Edits to a nanobody against a DUF2493 domain-containing protein

The target is a DUF2493 domain-containing protein from Eubacteriales.

Target sequence: MIKRIIVAGSRDYNNYREAKKYIDFCISRIKEIYTLVFLSGGCKGADFLGEKYAAENNFPIEKFPADWKKYGRSAGARRNREMANLCDYVICFWDGKSRGTKLIIDYAIKIGKPIKIKFV

Starting nanobody, numbered sequentially along the chain: QVQLVESGGGLVQAGDSLTLSCAASGRIFRTDLLGWFRQHPGKEREFVASILWSGGSTYYADSVKGRFTISRDDVKNMVYLQMNSLKPEDTAVYYCAARDLDRGRFFGTEYDYWGQGTQVTVSS

Backbone model:
Amino acid sequence: MIKRIIVAGSRDYNNYREAKKYIDFCISRIKEIYTLVFLSGGCKGADFLGEKYAAENNFPIEKFPADWKKYGRSAGARRNREMANLCDYVICFWDGKSRGTKLIIDYAIKIGKPIKIKFV
Amino acid sequence: QVQLVESGGGLVQAGDSLTLSCAASGRIFRTDLLGWFRQHPGKEREFVASILWSGGSTYYADSVKGRFTISRDDVKNMVYLQMNSLKPEDTAVYYCAARDLDRGRFFGTEYDYWGQGTQVTVSS
Repeated sequence: MIKRIIVAGSRDYNNYREAKKYIDFCISRIKEIYTLVFLSGGCKGADFLGEKYAAENNFPIEKFPADWKKYGRSAGARRNREMANLCDYVICFWDGKSRGTKLIIDYAIKIGKPIKIKFV
Repeated sequence: QVQLVESGGGLVQAGDSLTLSCAASGRIFRTDLLGWFRQHPGKEREFVASILWSGGSTYYADSVKGRFTISRDDVKNMVYLQMNSLKPEDTAVYYCAARDLDRGRFFGTEYDYWGQGTQVTVSS
């Protein structure tokens, strides 16, 4: 059975050692049970660390580019809601300040998705 | 480990307001989600409202939006539920609960810690 994981968070979070350790912790049991696919918005920071993790561990990556041309300023938020609707699990690296990360957290909690938050 | 103690329940009339309090003792982490559930007689507990400890994000059940407000005091480690425009349908035992979003369960949305509850009765 396939399970989809979002790794998201602050755009200036670049500590891969910390991120890898936390992602390892979050998925340690489910990777033995399920086929895992990582979802990415393609942003720098935490999104990239999730992509790097997936690549290093041979997990497939599904990318969700924002359509800035069609939706302008709302494209990122719209893309993030689409990802959250499709996912099974959310892992966030949040500095407590990033508005984009806060929106993902709020939406995931609102729609009842399992979520982990590491403050960075 | 967090211990939760509710207070402020009672008997009120429809249209009245009431404030519930939850004293949280022990360690509260920035990633803790604290909230209120309620249980009508013979029914399962249902979600009412929650607040993420850091950042103050709040979440509400549709049935209470616009009438109830959750808040916190991080100096006193208190969580409050301000209940306005109360209806007889709000009659229930109200529980304070906490969920650890950092180290808690990944596969579920269950809350880890629960208070013993406080009765709210709204007469017509």

Nothing was tested experimentally, and all structures and effects on binding are model predictions.

The first candidate carries R105K and F106K in CDR3 and is favored by the calculation over the starting design. The binder's Phe106 lay against target Cys26, Ile30, Tyr89, Ile91 and Lys116, whereas Lys106 makes a backbone hydrogen bond to Lys116. The neighboring Phe107 leaves target Ile30 and picks up Cys26, Val90 and Ile91, apparently taking over the hydrophobic site. Lys105, like the arginine before it, only grazes the target, and the binder's Asp102 loses its backbone bond to target Lys116. Neither edit can be credited alone, and both enter the baseline.

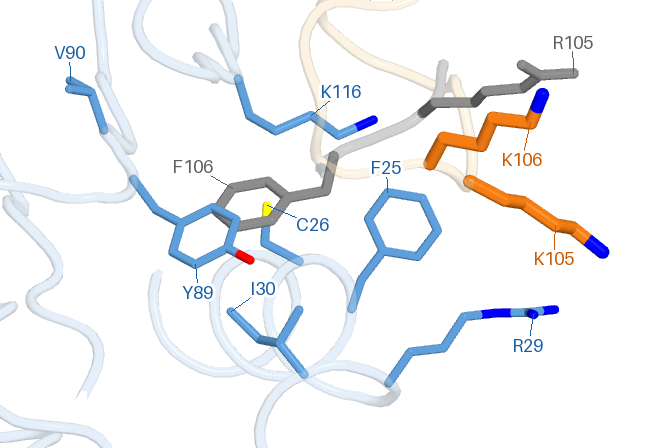
F106K and R105K near target Phe25, Cys26, Arg29, Tyr89 and Lys116, with old side chains gray, new ones orange and target residues blue. Only one of the repeated predictions is pictured each time, with dashes for its possible hydrogen bonds; a bond that most other predictions lack is treated as absent in the text.

Combining S57Y in CDR2 with G104Q in CDR3 is strongly disfavored by the calculation. In the baseline, Ser57 hydrogen-bonds to target Lys102 and Asp106, and the Gly104 backbone to target Lys116. The candidate cannot be placed reliably. Tyrosine may be too large for the serine's polar site, but the two effects cannot be separated.

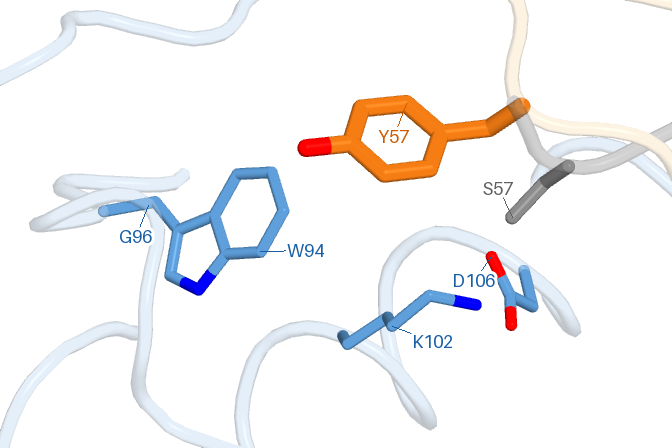
S57Y with target Trp94, Gly96, Lys102 and Asp106.

With F107K in CDR3, the nanobody is expected to be a much weaker binder. Phe107 sits among target Cys26, Tyr89, Val90, Ile91, Pro114, Ile115 and Lys116, and no dependable complex emerges without it. A charged, flexible lysine is probably a poor substitute for a ring in this largely nonpolar pocket.

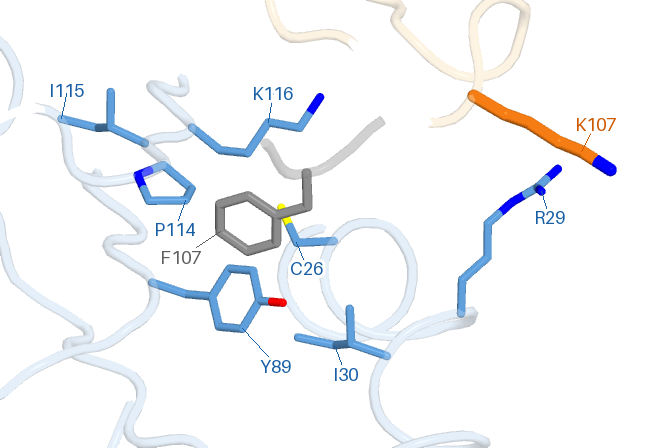
F107K laid onto the baseline pose, near target Cys26, Tyr89, Pro114, Ile115 and Lys116.

The calculation favors the next candidate, R30L in CDR1 with D102E in CDR3. Leu30 rests on target Phe119, as the arginine did. Asp102 touched only target Tyr22, through hydrogen bonds. Glu102 keeps the backbone bond, lies along target Tyr22, Ile117 and Lys118, and forms a salt bridge with Lys118. Its extra methylene plausibly brings the acid within reach of the lysine, although this pair does not isolate that effect. Both edits join the baseline.

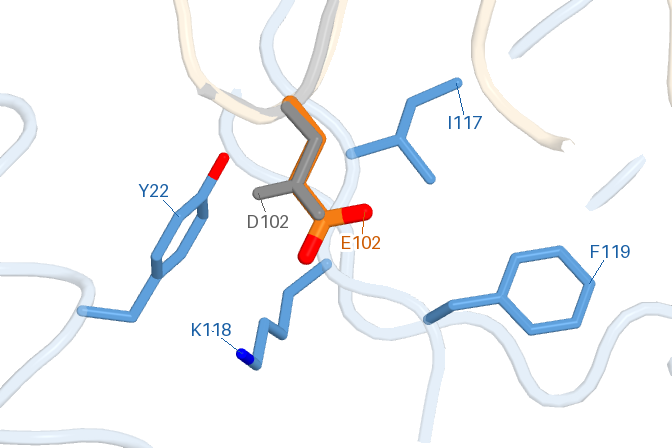
D102E with target Tyr22, Ile117, Lys118 and Phe119.

K105Q and F107H together give what is expected to be a far weaker binder. Gln105 replaces a like-charge approach to target Arg29 with a backbone hydrogen bond, which looks helpful. His107, however, only brushes target Tyr89, while the binder's Thr31 leaves target Phe119 and its Lys106 loses the bond to Lys116. The likelier culprit is the smaller, more polar ring, which fails to fill the pocket.

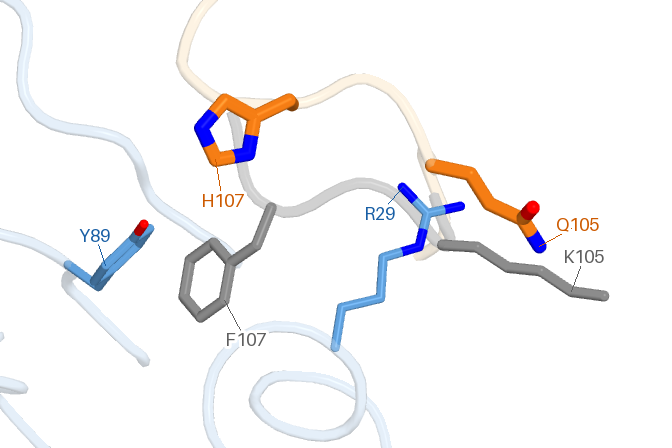
F107H and K105Q near target Arg29 and Tyr89, with the old binder laid onto the new pose.

The CDR3 pair R99L and G104L is heavily disfavored by the calculation. Arg99 had only slight contact with target Lys113, Pro114 and Ile115, and Gly104 had its backbone bond to Lys116. The model finds no convincing arrangement for the candidate, so the contacts cannot show which leucine does the harm.

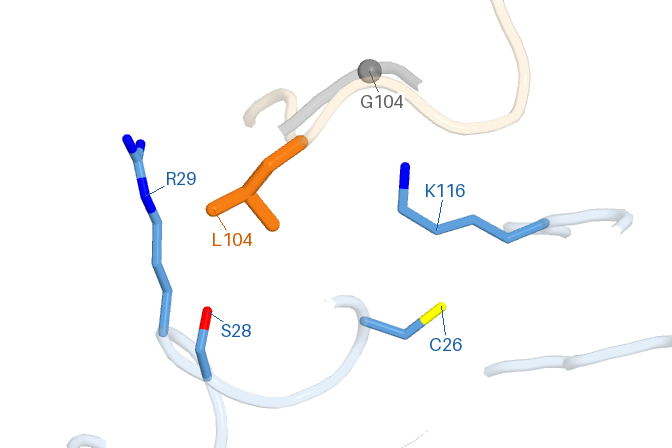
G104L laid onto the baseline pose, near target Cys26, Ser28, Arg29 and Lys116.

R103Y, also in CDR3, is expected to make a much weaker binder. Arg103 skimmed target Phe25, and Tyr103 skims Lys116 and Lys118 instead. The binder's Leu101 gains backbone bonds to target Tyr22 and Lys116, but Glu102 no longer lies against Tyr22, Lys106 loses its bond to Lys116, and Phe107 slips from Val90. This suggests that a residue with little direct contact can still set the shape of the loop.

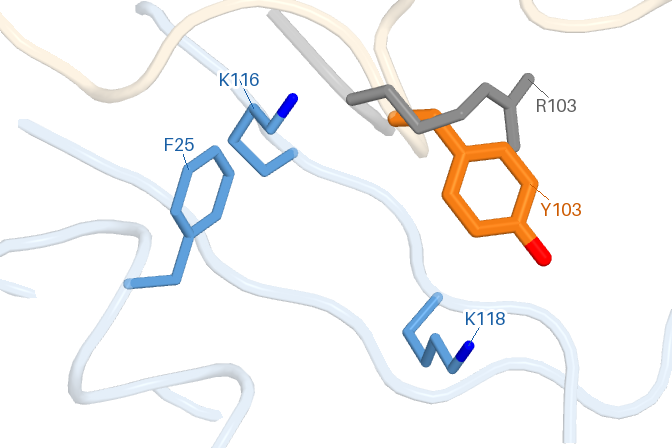
R103Y with target Phe25, Lys116 and Lys118.

For G104Y with K106E, the calculation is strongly unfavorable. Glu106 lies against target Phe25, Cys26 and Arg29 and forms a salt bridge with Arg29, while Tyr104 makes only glancing contact with Phe25 and Lys116. Both positions lose their backbone bonds to target Lys116. The new ion pair apparently cannot make up for releasing the loop from that strand.

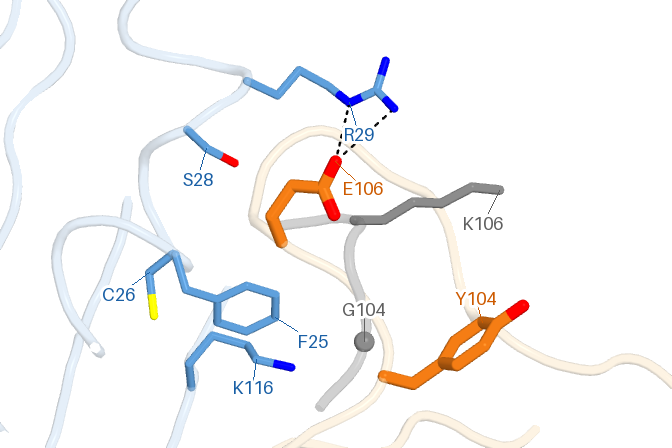
K106E and G104Y with target Phe25, Cys26, Ser28, Arg29 and Lys116.

A candidate with S57A and G104A is expected to be a far weaker binder. Alanine lacks the hydroxyl with which Ser57 can hydrogen-bond to target Lys102 and Asp106, a plausible cost. No trustworthy pose is obtained, however, so the fate of the bond between binder position 104 and target Lys116 is unknown, as is each edit's share.

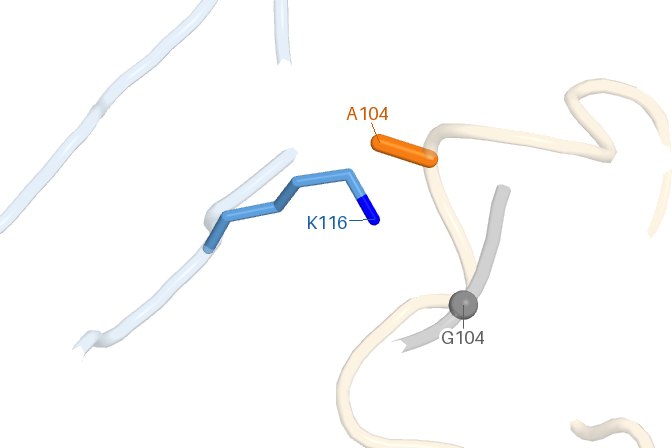
G104A laid onto the baseline pose, beside target Lys116.

L33E in CDR1 with L52R in CDR2 is sharply disfavored by the calculation. Leu33 lightly touched target Ile109, and Leu52 target Trp94 and Ile105. The candidate's position on the target is uncertain. Placing charges against these hydrophobic residues probably costs more than the light contacts would suggest.

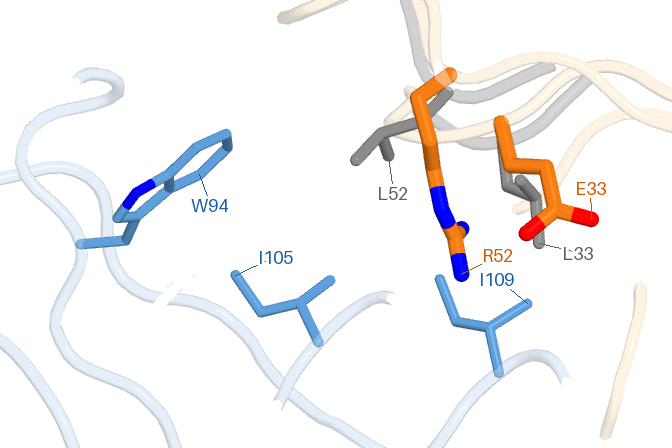
L52R and L33E laid onto the baseline pose, near target Trp94, Ile105 and Ile109.

G104K on its own is expected to give a stronger binder. Lys104 keeps the backbone bond to target Lys116 and adds no contact itself, but the binder's Leu33 settles against target Ile109 and its Lys105 against Phe25. The benefit may be indirect, and the contacts do not fully explain it. Glycine is evidently not required here, and the earlier substitutions at this position all came with a second edit. Lys104 becomes part of the baseline.

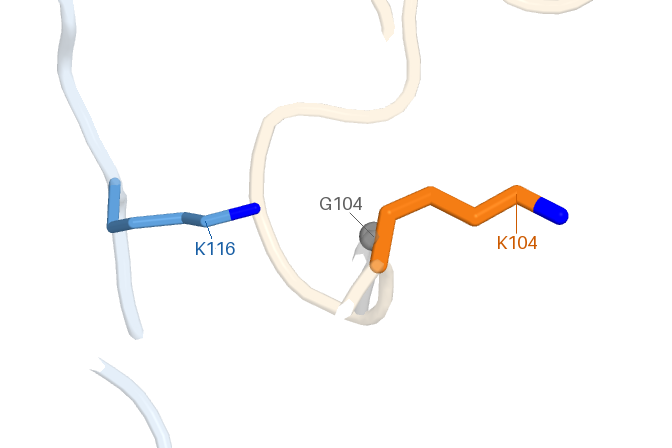
G104K beside target Lys116.

The reversion E102D is strongly disfavored by the calculation. Asp102 hydrogen-bonds to target Tyr22 but gives up the Lys118 salt bridge and the close fit along Tyr22, Ile117 and Lys118. The binder's Thr31 also leaves target Phe119. Since the charge is unchanged, this single edit points to side-chain reach as glutamate's advantage.

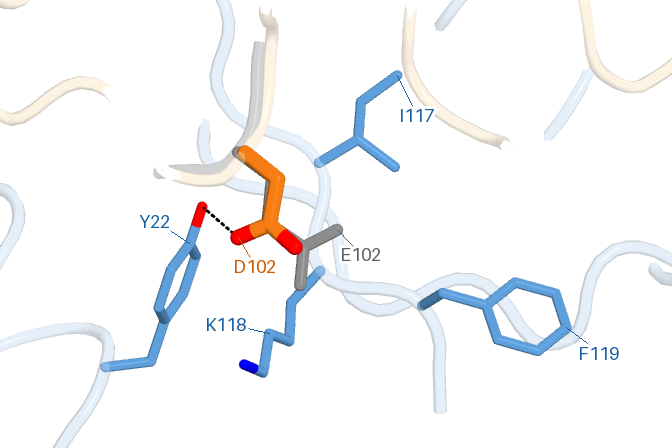
E102D with target Tyr22, Ile117, Lys118 and Phe119.

Pairing S57Q with R99L yields what is expected to be a much weaker binder. Gln57 leans on target Asp106 without the serine's hydrogen bonds to Lys102 and Asp106. Leu99 drops the arginine's light contacts with target Lys113, Pro114 and Ile115, and the binder's Lys106 loses its bond to Lys116. Polarity alone seems insufficient at position 57, although R99L has now appeared in two disfavored candidates and may be responsible.

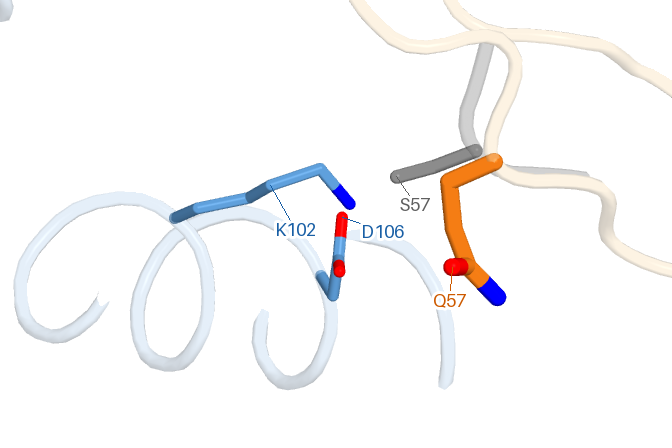
S57Q with target Lys102 and Asp106.

The calculation weighs heavily against L52F combined with E102D. Phe52 fits more closely against target Trp94 and Ile105 than leucine did and also reaches Ile117. Asp102 again lacks the salt bridge to target Lys118, and the binder's Lys106 loses its bond to Lys116. The added hydrophobic contact does not rescue the aspartate, and L52F alone remains untested.

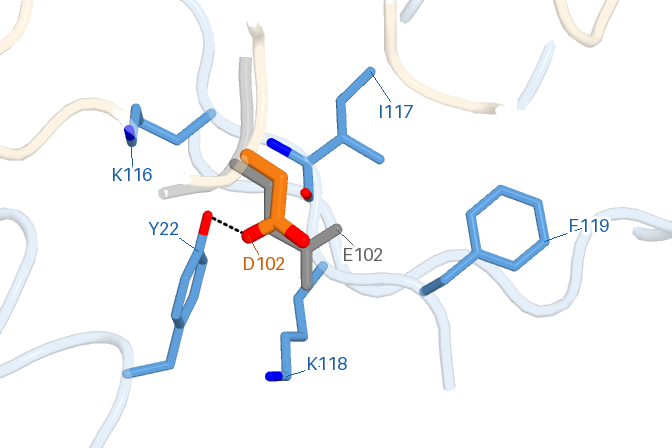
E102D with target Tyr22, Lys116, Ile117, Lys118 and Phe119.

With L30F and F107Y, a far weaker binder is expected. Leu30 rested on target Phe119 and Phe107 filled the pocket around Cys26, Tyr89 and Ile91, but the candidate has no well-defined pose. A hydroxyl may be as unwelcome in that pocket as the other polar groups tried, though the bulkier Phe30 could also contribute.

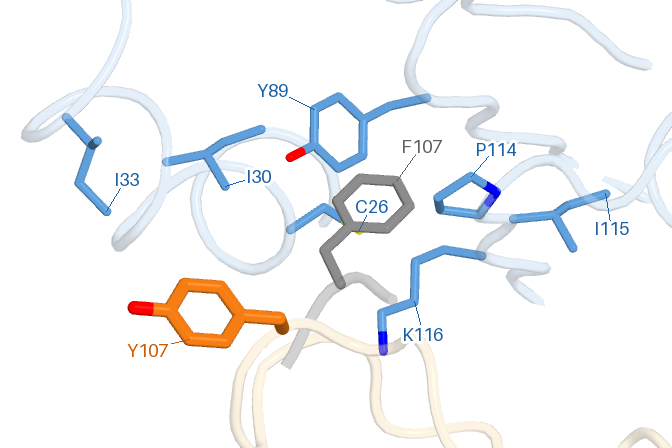
F107Y laid onto the baseline pose, near target Cys26, Ile30, Ile33, Tyr89 and Pro114.

F107D is likewise strongly disfavored by the calculation. The ring's contacts with target Cys26, Tyr89, Ile91, Pro114, Ile115 and Lys116 give way to a complex that cannot be modelled reliably. Either charge is thus poorly tolerated here, which suggests that hydrophobic filling matters more than pairing with the nearby target Lys116.

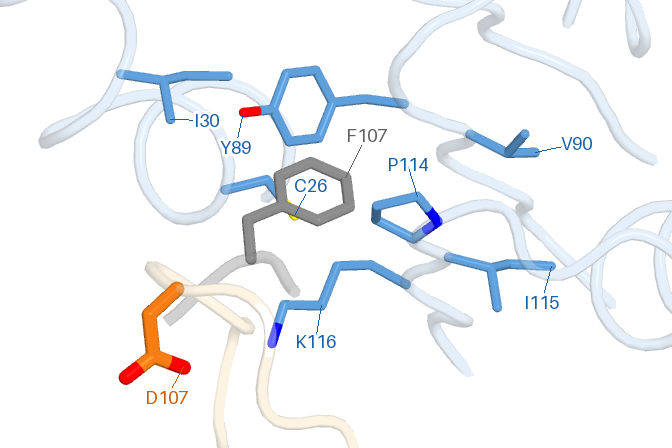
F107D laid onto the baseline pose, near target Cys26, Ile30, Tyr89, Pro114 and Lys116.

L30G with K105S is expected to be a weaker binder, by a smaller margin than the other rejected candidates. Gly30 has no side chain to rest on target Phe119, and Ser105 keeps target Phe25 but no longer reaches Arg29. The binder's Phe107 trades target Ile115 for Ile30. Shortening both side chains probably sheds useful contact while leaving the core largely intact.

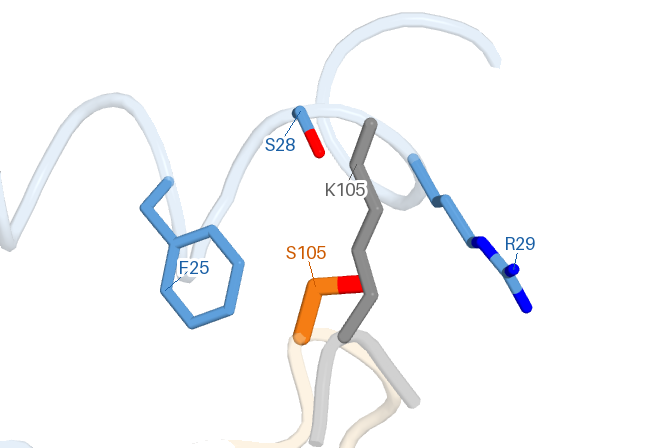
K105S with target Phe25, Ser28 and Arg29.

The best design overall carries R30L, D102E, G104K, R105K and F106K. It has a confidently predicted interface and is expected to be a much stronger binder than the starting nanobody.

Final sequence: QVQLVESGGGLVQAGDSLTLSCAASGRIFLTDLLGWFRQHPGKEREFVASILWSGGSTYYADSVKGRFTISRDDVKNMVYLQMNSLKPEDTAVYYCAARDLERKKKFGTEYDYWGQGTQVTVSS

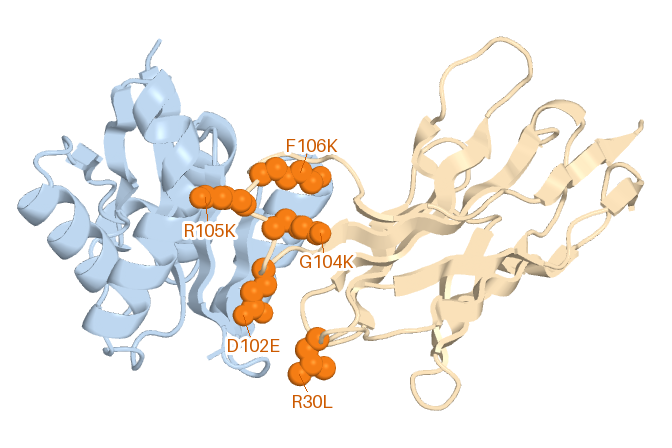
The final complex, with the target pale blue, the binder pale orange and the side chains that differ from the start as orange spheres.

Against this target, the predictions favor a CDR3 anchored by Phe107 in the pocket formed by target Cys26, Tyr89, Ile91, Pro114, Ile115 and Lys116, and by Glu102, long enough to pair with target Lys118. They also favor holding the loop to the target strand through backbone bonds, from Leu101 to Ile117 and from Lys104 and Lys106 to Lys116, with Arg103 retained and Lys105 lying along target Phe25 and Arg29. Around this core, the preferred design keeps Leu30 and Thr31 on target Phe119, Leu33 on Ile109, the small hydroxyl-bearing Ser57 at Lys102 and Asp106, and Tyr59 at Asp106 and Ile109.

The clearest things to avoid, according to the predictions, are a charge at binder position 107, aspartate at 102 and tyrosine at 103. Paired edits also caution against polar rings at 107, charges at 33 and 52, and replacing Ser57 or Arg99. New contacts did not compensate in any candidate that lost the backbone bond between binder position 106 and target Lys116.